Our target is a RelE family toxin, part of a type II toxin-antitoxin system from an uncultured Methanobrevibacter.

Its sequence is: MTSKSSNRIFVSKEYRGFLDELKLSNPKLYERLCDKIREIRSNPFKSKFKNLKNTDGYRRARLGKFRIVYFVEGNKILITRIGLRSHVYKKDYTVNNFTINESY

We start from this nanobody, numbered sequentially along the chain: QVQLVESGGRLVQTGGSLRLSCAASGDTFRIFYMGWFRQAPGKEREFVAAISRDGGNIYYADSVAGRFTISRDNAKNTVALQMNSLKPEDTAIYYCAAMAYSRRRGPYNYWGQGTQVTVSS

In silico complex, binder last:
Amino acid sequence: MTSKSSNRIFVSKEYRGFLDELKLSNPKLYERLCDKIREIRSNPFKSKFKNLKNTDGYRRARLGKFRIVYFVEGNKILITRIGLRSHVYKKDYTVNNFTINESY
Amino acid sequence: QVQLVESGGRLVQTGGSLRLSCAASGDTFRIFYMGWFRQAPGKEREFVAAISRDGGNIYYADSVAGRFTISRDNAKNTVALQMNSLKPEDTAIYYCAAMAYSRRRGPYNYWGQGTQVTVSS
């Protein structure tokens, strides 16, 4: 059986800027983050993408020190935060008032 | 208020087949995915399969891909999991899940009570 993803990746405006800067300053890390985002797109429910602690529907993927926090809505995968482990776990994880920009 | 009613869990032999079913009722308009998770004793709950409301996205865990098939019946608002080539490691409580979103709450889930699947050697 073959399953194909039709999900679209959306990244908040704040973190699109982060990714654009990273592409210039650390292109190897940028490519690894992009590979991880593509892995999320292929199957956002993989067991290794665990629920974010103290949330109901947010999930996270790991890349070294970085965490990618996202949730799924319809055909969209909305990346709400990319950051170091300590920053990701200290903030309110509800999705209020963020701007979503389509990417990838 | 969404209610999920699972059925179909039982004891089966290795190599056997089993079909689980889950019916959703209530205020289901915010549900975007339905699916199955499972939890074996002493292990974390793990993803098994999910299908989007429009059927356009279907995902499986690597451990069940090729053996399990998720499907939905829009007329009855049900989702089913056909499990073939069952192995002892598939033994778990299987939970139906409905994954929803609202602007006020963000993402949230509804869960069924679980149905036991036991695969004997």
């Amino acid at each position: 059986m073959t399953s194909k993803s039709s999900n679209r990746i959306f990244v908040s405006k704040e973190y699109r800027g982060f990714l654009d800067e990273l592409k210039l300053s650390n292109p190897k890390l940028y490519e690894r983050l992009c590979d991880k985002i593509r892995e999320i797109r292929s199957n956002p429910f993989k067991s290794k993408f665990k629920n974010l602690k103290n949330t109901d529907g947010y999930r996270r993927a790991r890349l070294g020190k970085f965490r990618i926090v996202y949730f799924v809505e319809g055909n969209k995968i909305l990346i709400t935060r990319i950051g170091l482990r300590s920053h990701v776990y200290k903030k309110d994880y509800t999705v209020n008032n963020f701007t979503i920009n389509e990417s990838y | 208020q969404v209610q999920l009613v699972e059925s179909g869990g039982r004891l089966v032999q290795t190599g056997g087949s089993l079909r689980l079913s889950c019916a959703a009722s209530g205020d289901t308009f915010r549900i975007f995915y339905m699916g199955w998770f499972r939890q074996a004793p002493g292990k974390e709950r793990e993803f098994v399969a999910a299908i989007s409301r429009d059927g356009g996205n279907i995902y499986y865990a690597d451990s069940v891909a090729g053996r399990f098939t998720i499907s939905r019946d829009n007329a009855k608002n049900t989702v089913a999991l056909q499990m073939n080539s069952l192995k002892p490691e598939d033994t778990a409580i299987y939970y139906c899940a409905a994954m929803a979103y609202s602007r006020r709450r963000g993402p949230y889930n509804y869960w069924g009570q679980g149905t036991q699947v036991t695969v004997s050697s």

The site gathers several pieces of the target: its N-terminal stretch, a loop around F45, another around D56, and a strand running through F71 and E73 into G74. Every structure and binding change here comes from computation, and none has been measured.

## Mutant 1: N109→S

Status of N109→S, in CDR3: predicted affinity falls sharply from the starting design. The asparagine rests against the target's D56 and hydrogen bonds with it. Serine is polar too, but shorter. The model cannot place this mutant reliably, so we have no new contacts to explain the drop.

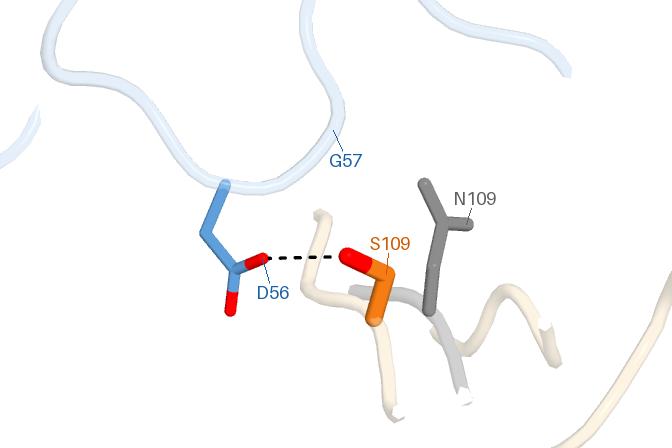
N109→S beside the target's D56 and G57, with the old side chain gray, the new one orange and target residues blue. Throughout, dashed lines are the polar contacts of just the one model drawn; only those that persist from model to model count as bonds in the text.

## Mutant 2: Y101→R

The thing to know about Y101→R is that it greatly weakens the predicted interaction. This CDR3 tyrosine lies against the target's F71 and E73. Arginine could in principle pair with the glutamate, but no dependable pose emerges. I infer that the broad aromatic face suits this strand better than a flexible, charged chain.

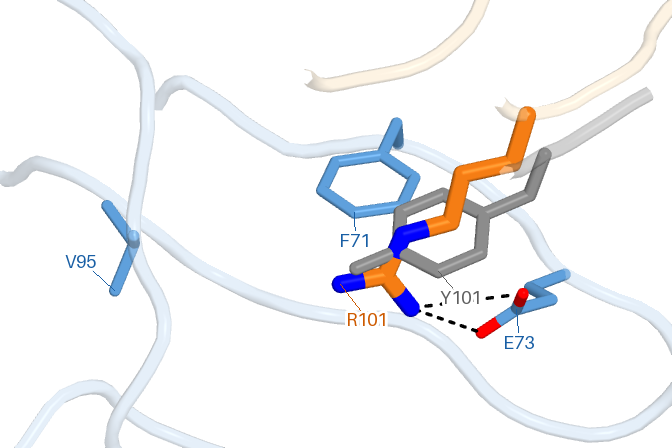
Y101→R with the target's F71, E73 and V95.

## Mutant 3: N109→G

The N109→G variant shows much poorer predicted binding. Glycine removes the side chain that sat against the target's D56 and lets the backbone move more freely. Either could unsettle this end of CDR3, though the pose is too uncertain to tell. We keep the starting design.

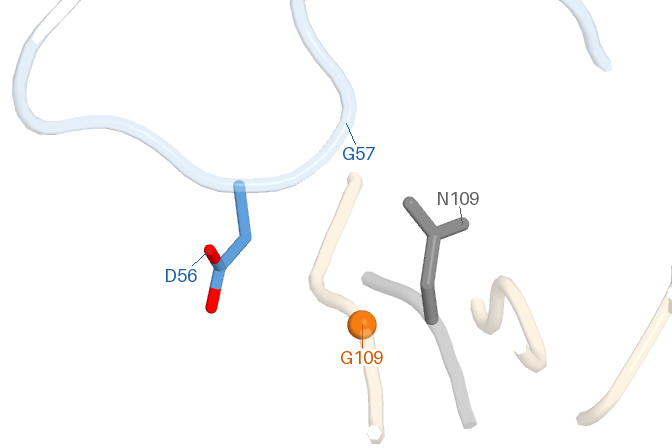
N109→G with the target's D56 and G57.

## Mutant 4: F32→D

Status of F32→D, in CDR1: predicted affinity improves. The phenylalanine leaned on the target's E73 and G74, whereas aspartate hydrogen bonds to the G74 backbone. Over in CDR3, R105 gains a salt bridge to the target's D56, and Y108 settles against that same residue. A short polar group may suit this exposed backbone better than a ring does. This is now the best design so far.

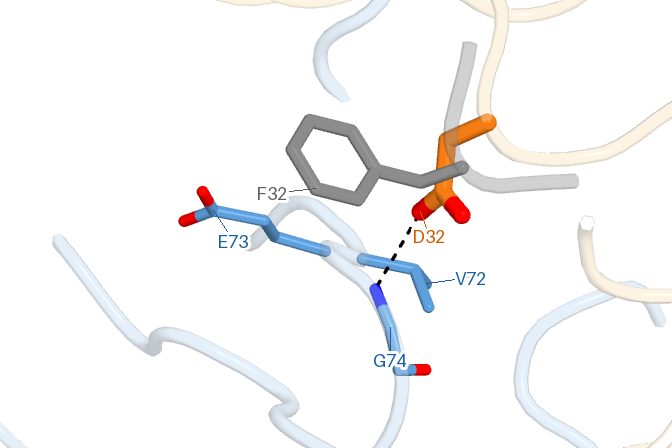
F32→D with the target's V72, E73 and G74.

## Mutant 5: Y59→D

The thing to know about Y59→D is that the modelled interaction becomes far weaker. In CDR2, the tyrosine hydrogen bonds to the target's N7 and lies across N43, P44 and F45. The mutant has no trustworthy pose. Aspartate probably lacks the reach and surface to do both jobs.

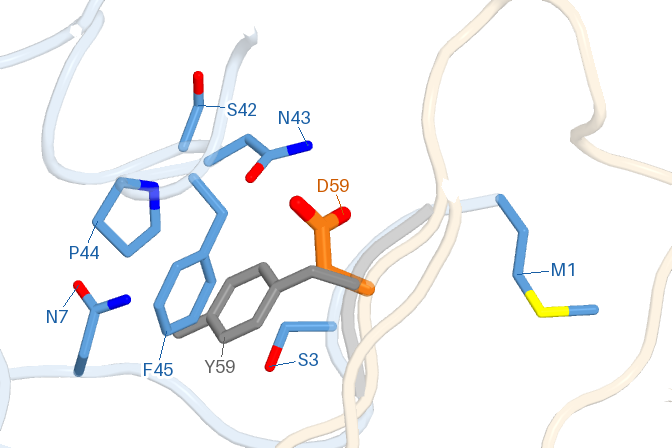
Y59→D, with the variant laid onto the earlier design's pose, near the target's N7, N43, P44 and F45.

## Mutant 6: M99→L and N109→S

The variant with both M99→L and N109→S, in CDR3, shows better predicted binding. Leucine keeps methionine's hydrophobic contact with the target's F45. Serine holds the target's D56 through both backbone and side-chain hydrogen bonds.

Remember that this serine fared badly alone. It now has D32 and L99 for company, so its effect may depend on context, and we cannot credit either new change separately. Both carry forward into the best design so far.

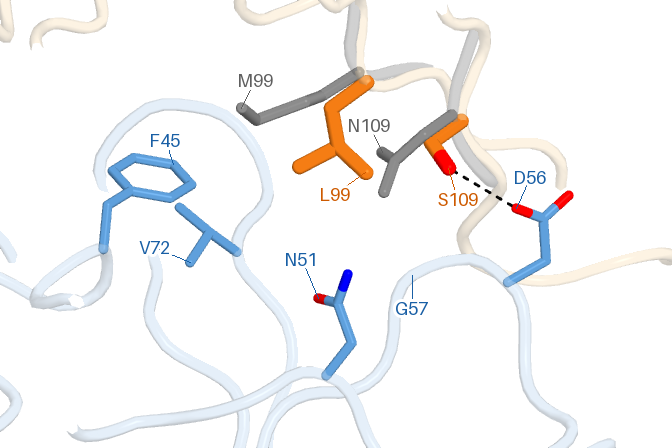
M99→L and N109→S with the target's F45, N51, D56, G57 and V72.

## Mutant 7: R103→Y

Status of R103→Y: predicted affinity holds about level with the best design so far. This CDR3 arginine has no lasting partner on the target, and tyrosine only grazes the target's T94. The binder's S109 adds a hydrogen bond to the D56 backbone, without evident benefit. Position 103 seems peripheral, and arginine stays.

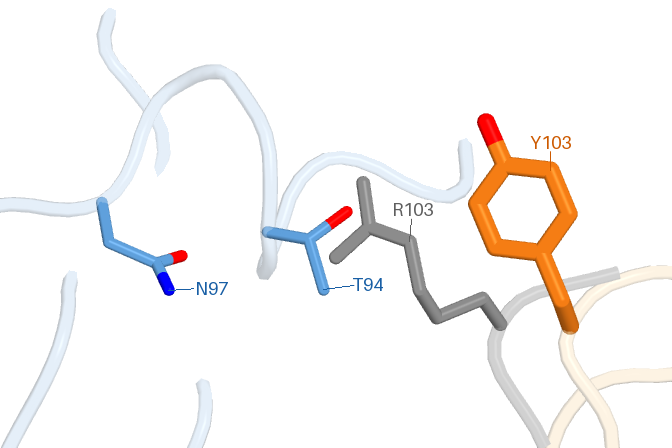
R103→Y with the target's T94 and N97.

## Mutant 8: G56→Y

The thing to know about G56→Y, in the binder's CDR2, is that it leaves the predicted interaction essentially alone. Glycine brushes the target's S5, and the much larger tyrosine merely brushes K4 and S5. There appears to be room here, but little for a ring to grip. We keep glycine.

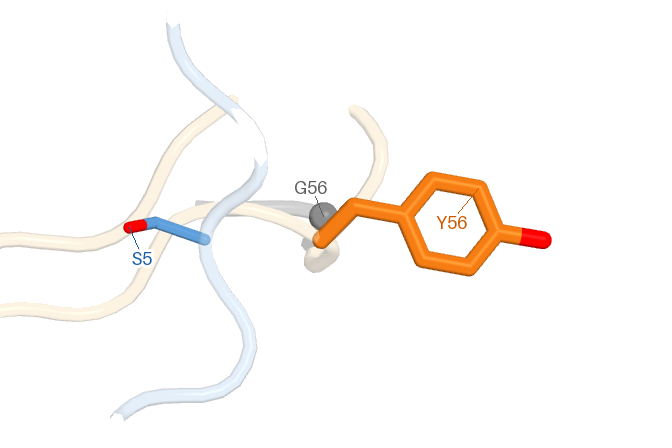
G56→Y beside the target's S5.

## Mutant 9: P107→D

The P107→D variant shows far poorer computed binding. This CDR3 proline nestles against the target's G57, Y58 and F71, and aspartate keeps only G57. The binder shifts, Y101 loses the target's F71, and S109 loses hydrogen bonds to D56. A compact, nonpolar ring likely fits this aromatic patch and steadies the loop in a way a carboxylate cannot.

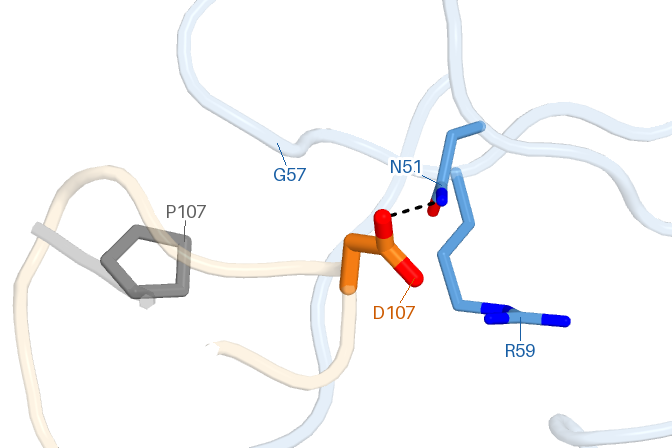
P107→D, with the old binder laid onto the new pose, near the target's N51, G57 and R59.

## Mutant 10: Y59→R

Status of Y59→R: predicted affinity drops far below the best design so far. The tyrosine's contacts with the target's N7, N43, P44 and F45 disappear, arginine finds no stable replacement, and the binder takes a different pose. With both charges faring badly, the likely need is for a flat ring with a polar tip.

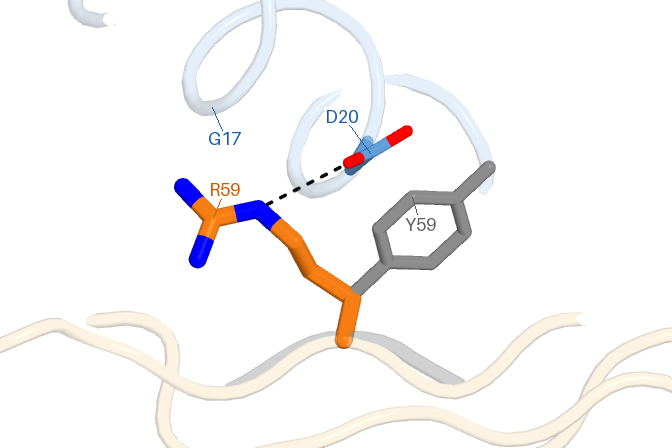
Y59→R, with the old binder laid onto the new pose, near the target's G17 and D20.

## Mutant 11: P107→F

The thing to know about P107→F is that it severely weakens the modelled interaction. Phenylalanine might seem a natural partner for the target's Y58 and F71, yet the model settles on no convincing arrangement. Taken with the aspartate result, this suggests that proline's small size or backbone constraint matters, beyond being nonpolar.

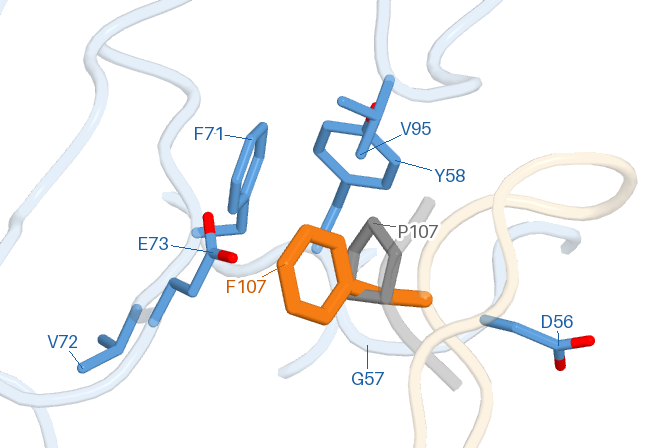
P107→F with the target's G57, Y58, F71 and their neighbors.

## Mutant 12: S109→D

The S109→D variant shows roughly unchanged predicted binding. Serine's hydrogen bonds to the target's acidic D56 give way to a hydrogen bond with N51, plus packing and a backbone bond with T55. The binder's P107 gains a backbone bond to the target's G57, while R105 and Y108 let go of D56. The gains and losses appear to cancel, and serine stays.

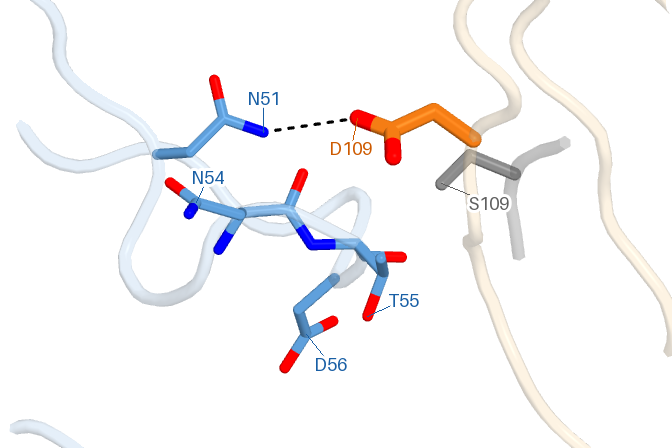
S109→D with the target's N51, N54, T55 and D56.

## Mutant 13: Y33→F

Status of Y33→F, in CDR1: predicted affinity declines from the best design so far. The ring still sits against the target's F45, V72 and G74, but without the hydroxyl, its hydrogen bond to the G74 backbone is gone. The neighboring D32 loses its own bond to that backbone and just rests there. So the hydroxyl seems to secure this corner for both residues.

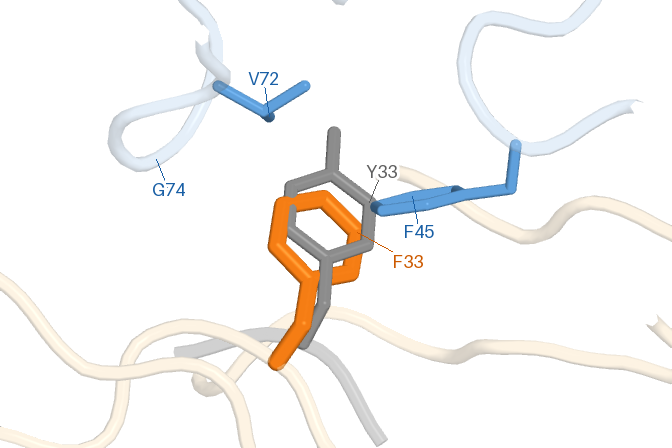
Y33→F with the target's F45, V72 and G74.

## Mutant 14: G56→A

The thing to know about G56→A is that the predicted interaction hardly moves. A glancing contact with the target's S5 becomes one with S6, and the binder's S109 picks up a hydrogen bond to the target's D56 backbone. As with tyrosine, this edge of CDR2 seems indifferent to size. Glycine remains.

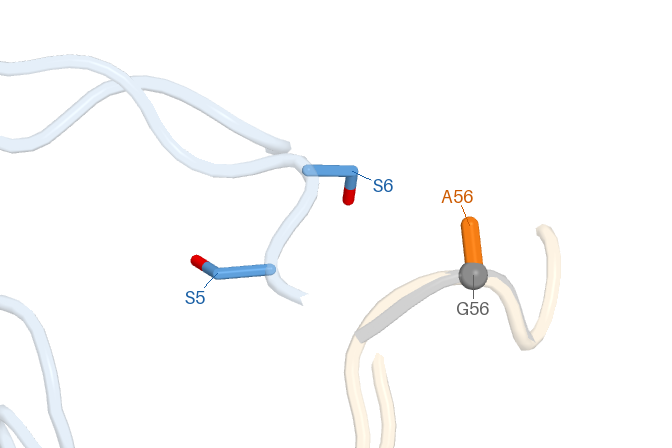
G56→A with the target's S5 and S6.

## Mutant 15: L99→T and R103→H

The variant with L99→T and R103→H shows much poorer predicted binding. Leucine touched the target's F45, whereas the smaller, more polar threonine has no consistent contact. Neither arginine nor histidine engages the target at 103. The binder also loses R105's salt bridge and an S109 hydrogen bond, both to the target's D56. I suspect the threonine, since 103 tolerated tyrosine, but neither change is tested alone.

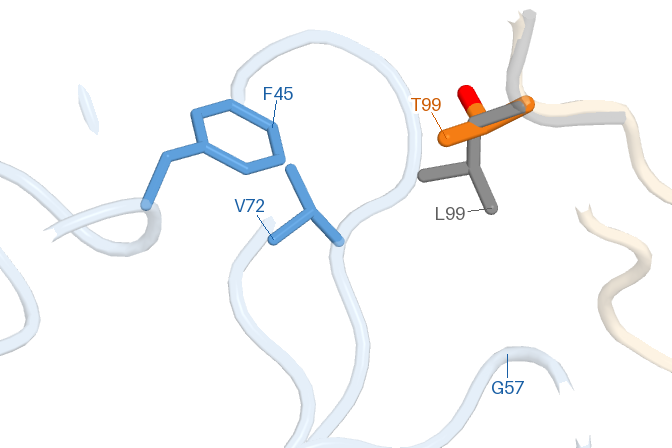
L99→T with the target's F45, G57 and V72.

## Mutant 16: Y108→I

Status of Y108→I, in CDR3: predicted affinity rises above the best design so far. Tyrosine lay against the target's D56 and shared a backbone hydrogen bond with it, while isoleucine only skims T55 and G57. R105 and S109 also give up bonds to D56.

The gains come elsewhere. The binder's framework R45 hydrogen bonds to the target's N54, L99 meets V72, and P107 forms a backbone bond with G57. Isoleucine's own contacts don't explain the improvement, but shedding the ring may let the loop reseat. We keep this change.

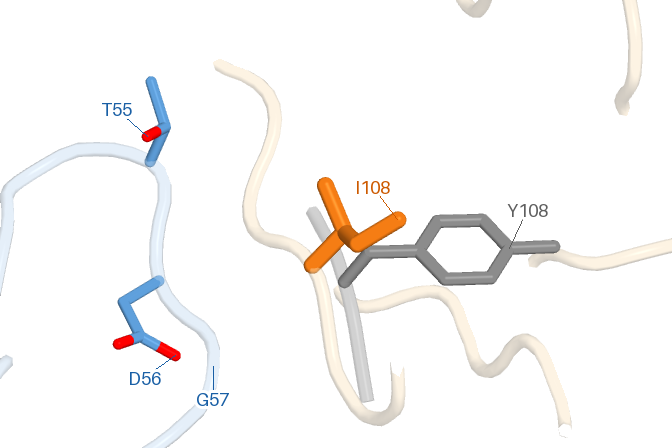
Y108→I with the target's T55, D56 and G57.

## The final design

That last mutant is the best overall, carrying F32→D, M99→L, Y108→I and N109→S. Its modelled interface is confident, and it is predicted to bind far better than the starting design.

Its sequence is: QVQLVESGGRLVQTGGSLRLSCAASGDTFRIDYMGWFRQAPGKEREFVAAISRDGGNIYYADSVAGRFTISRDNAKNTVALQMNSLKPEDTAIYYCAALAYSRRRGPISYWGQGTQVTVSS

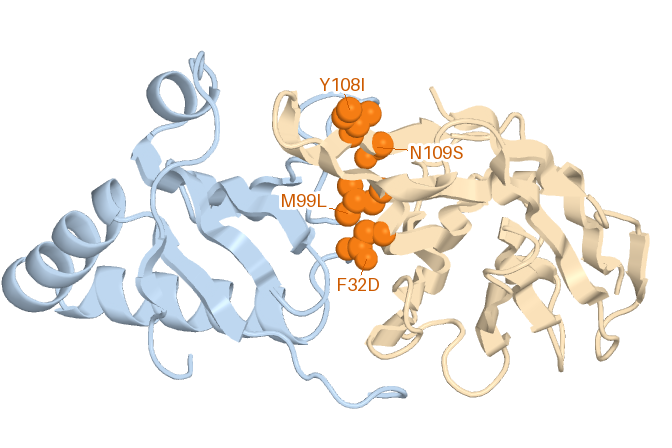
The whole final complex, target pale blue and binder pale orange, with side chains that differ from the start as orange spheres.

So what does this target want? The predictions favor covering its F45 region with the binder's Y33, Y59, F47 and A50. Both tyrosines offer a ring and a hydrogen bond, Y33 to the target's G74 backbone and Y59 to N7. A short polar aspartate at binder position 32 also engages G74. Along the target's strand, the favored partners are hydrophobic L99 against V72, aromatic Y101 against F71 and E73, and compact P107 against F71, Y58 and G57.

The target's loop from N54 to G57 accepts several hydrogen-bonding arrangements, many through its backbone. Here the predictions favor isoleucine over tyrosine at binder position 108, and a small polar residue at 109, though serine fares well only alongside other changes. Binder positions 56 and 103 look permissive and offer little.

The predictions argue against a charge at binder position 59, arginine at 101, aspartate or phenylalanine at 107, and removing the hydroxyl at 33. Glycine at 109 and, less certainly, threonine at 99 also look worth avoiding.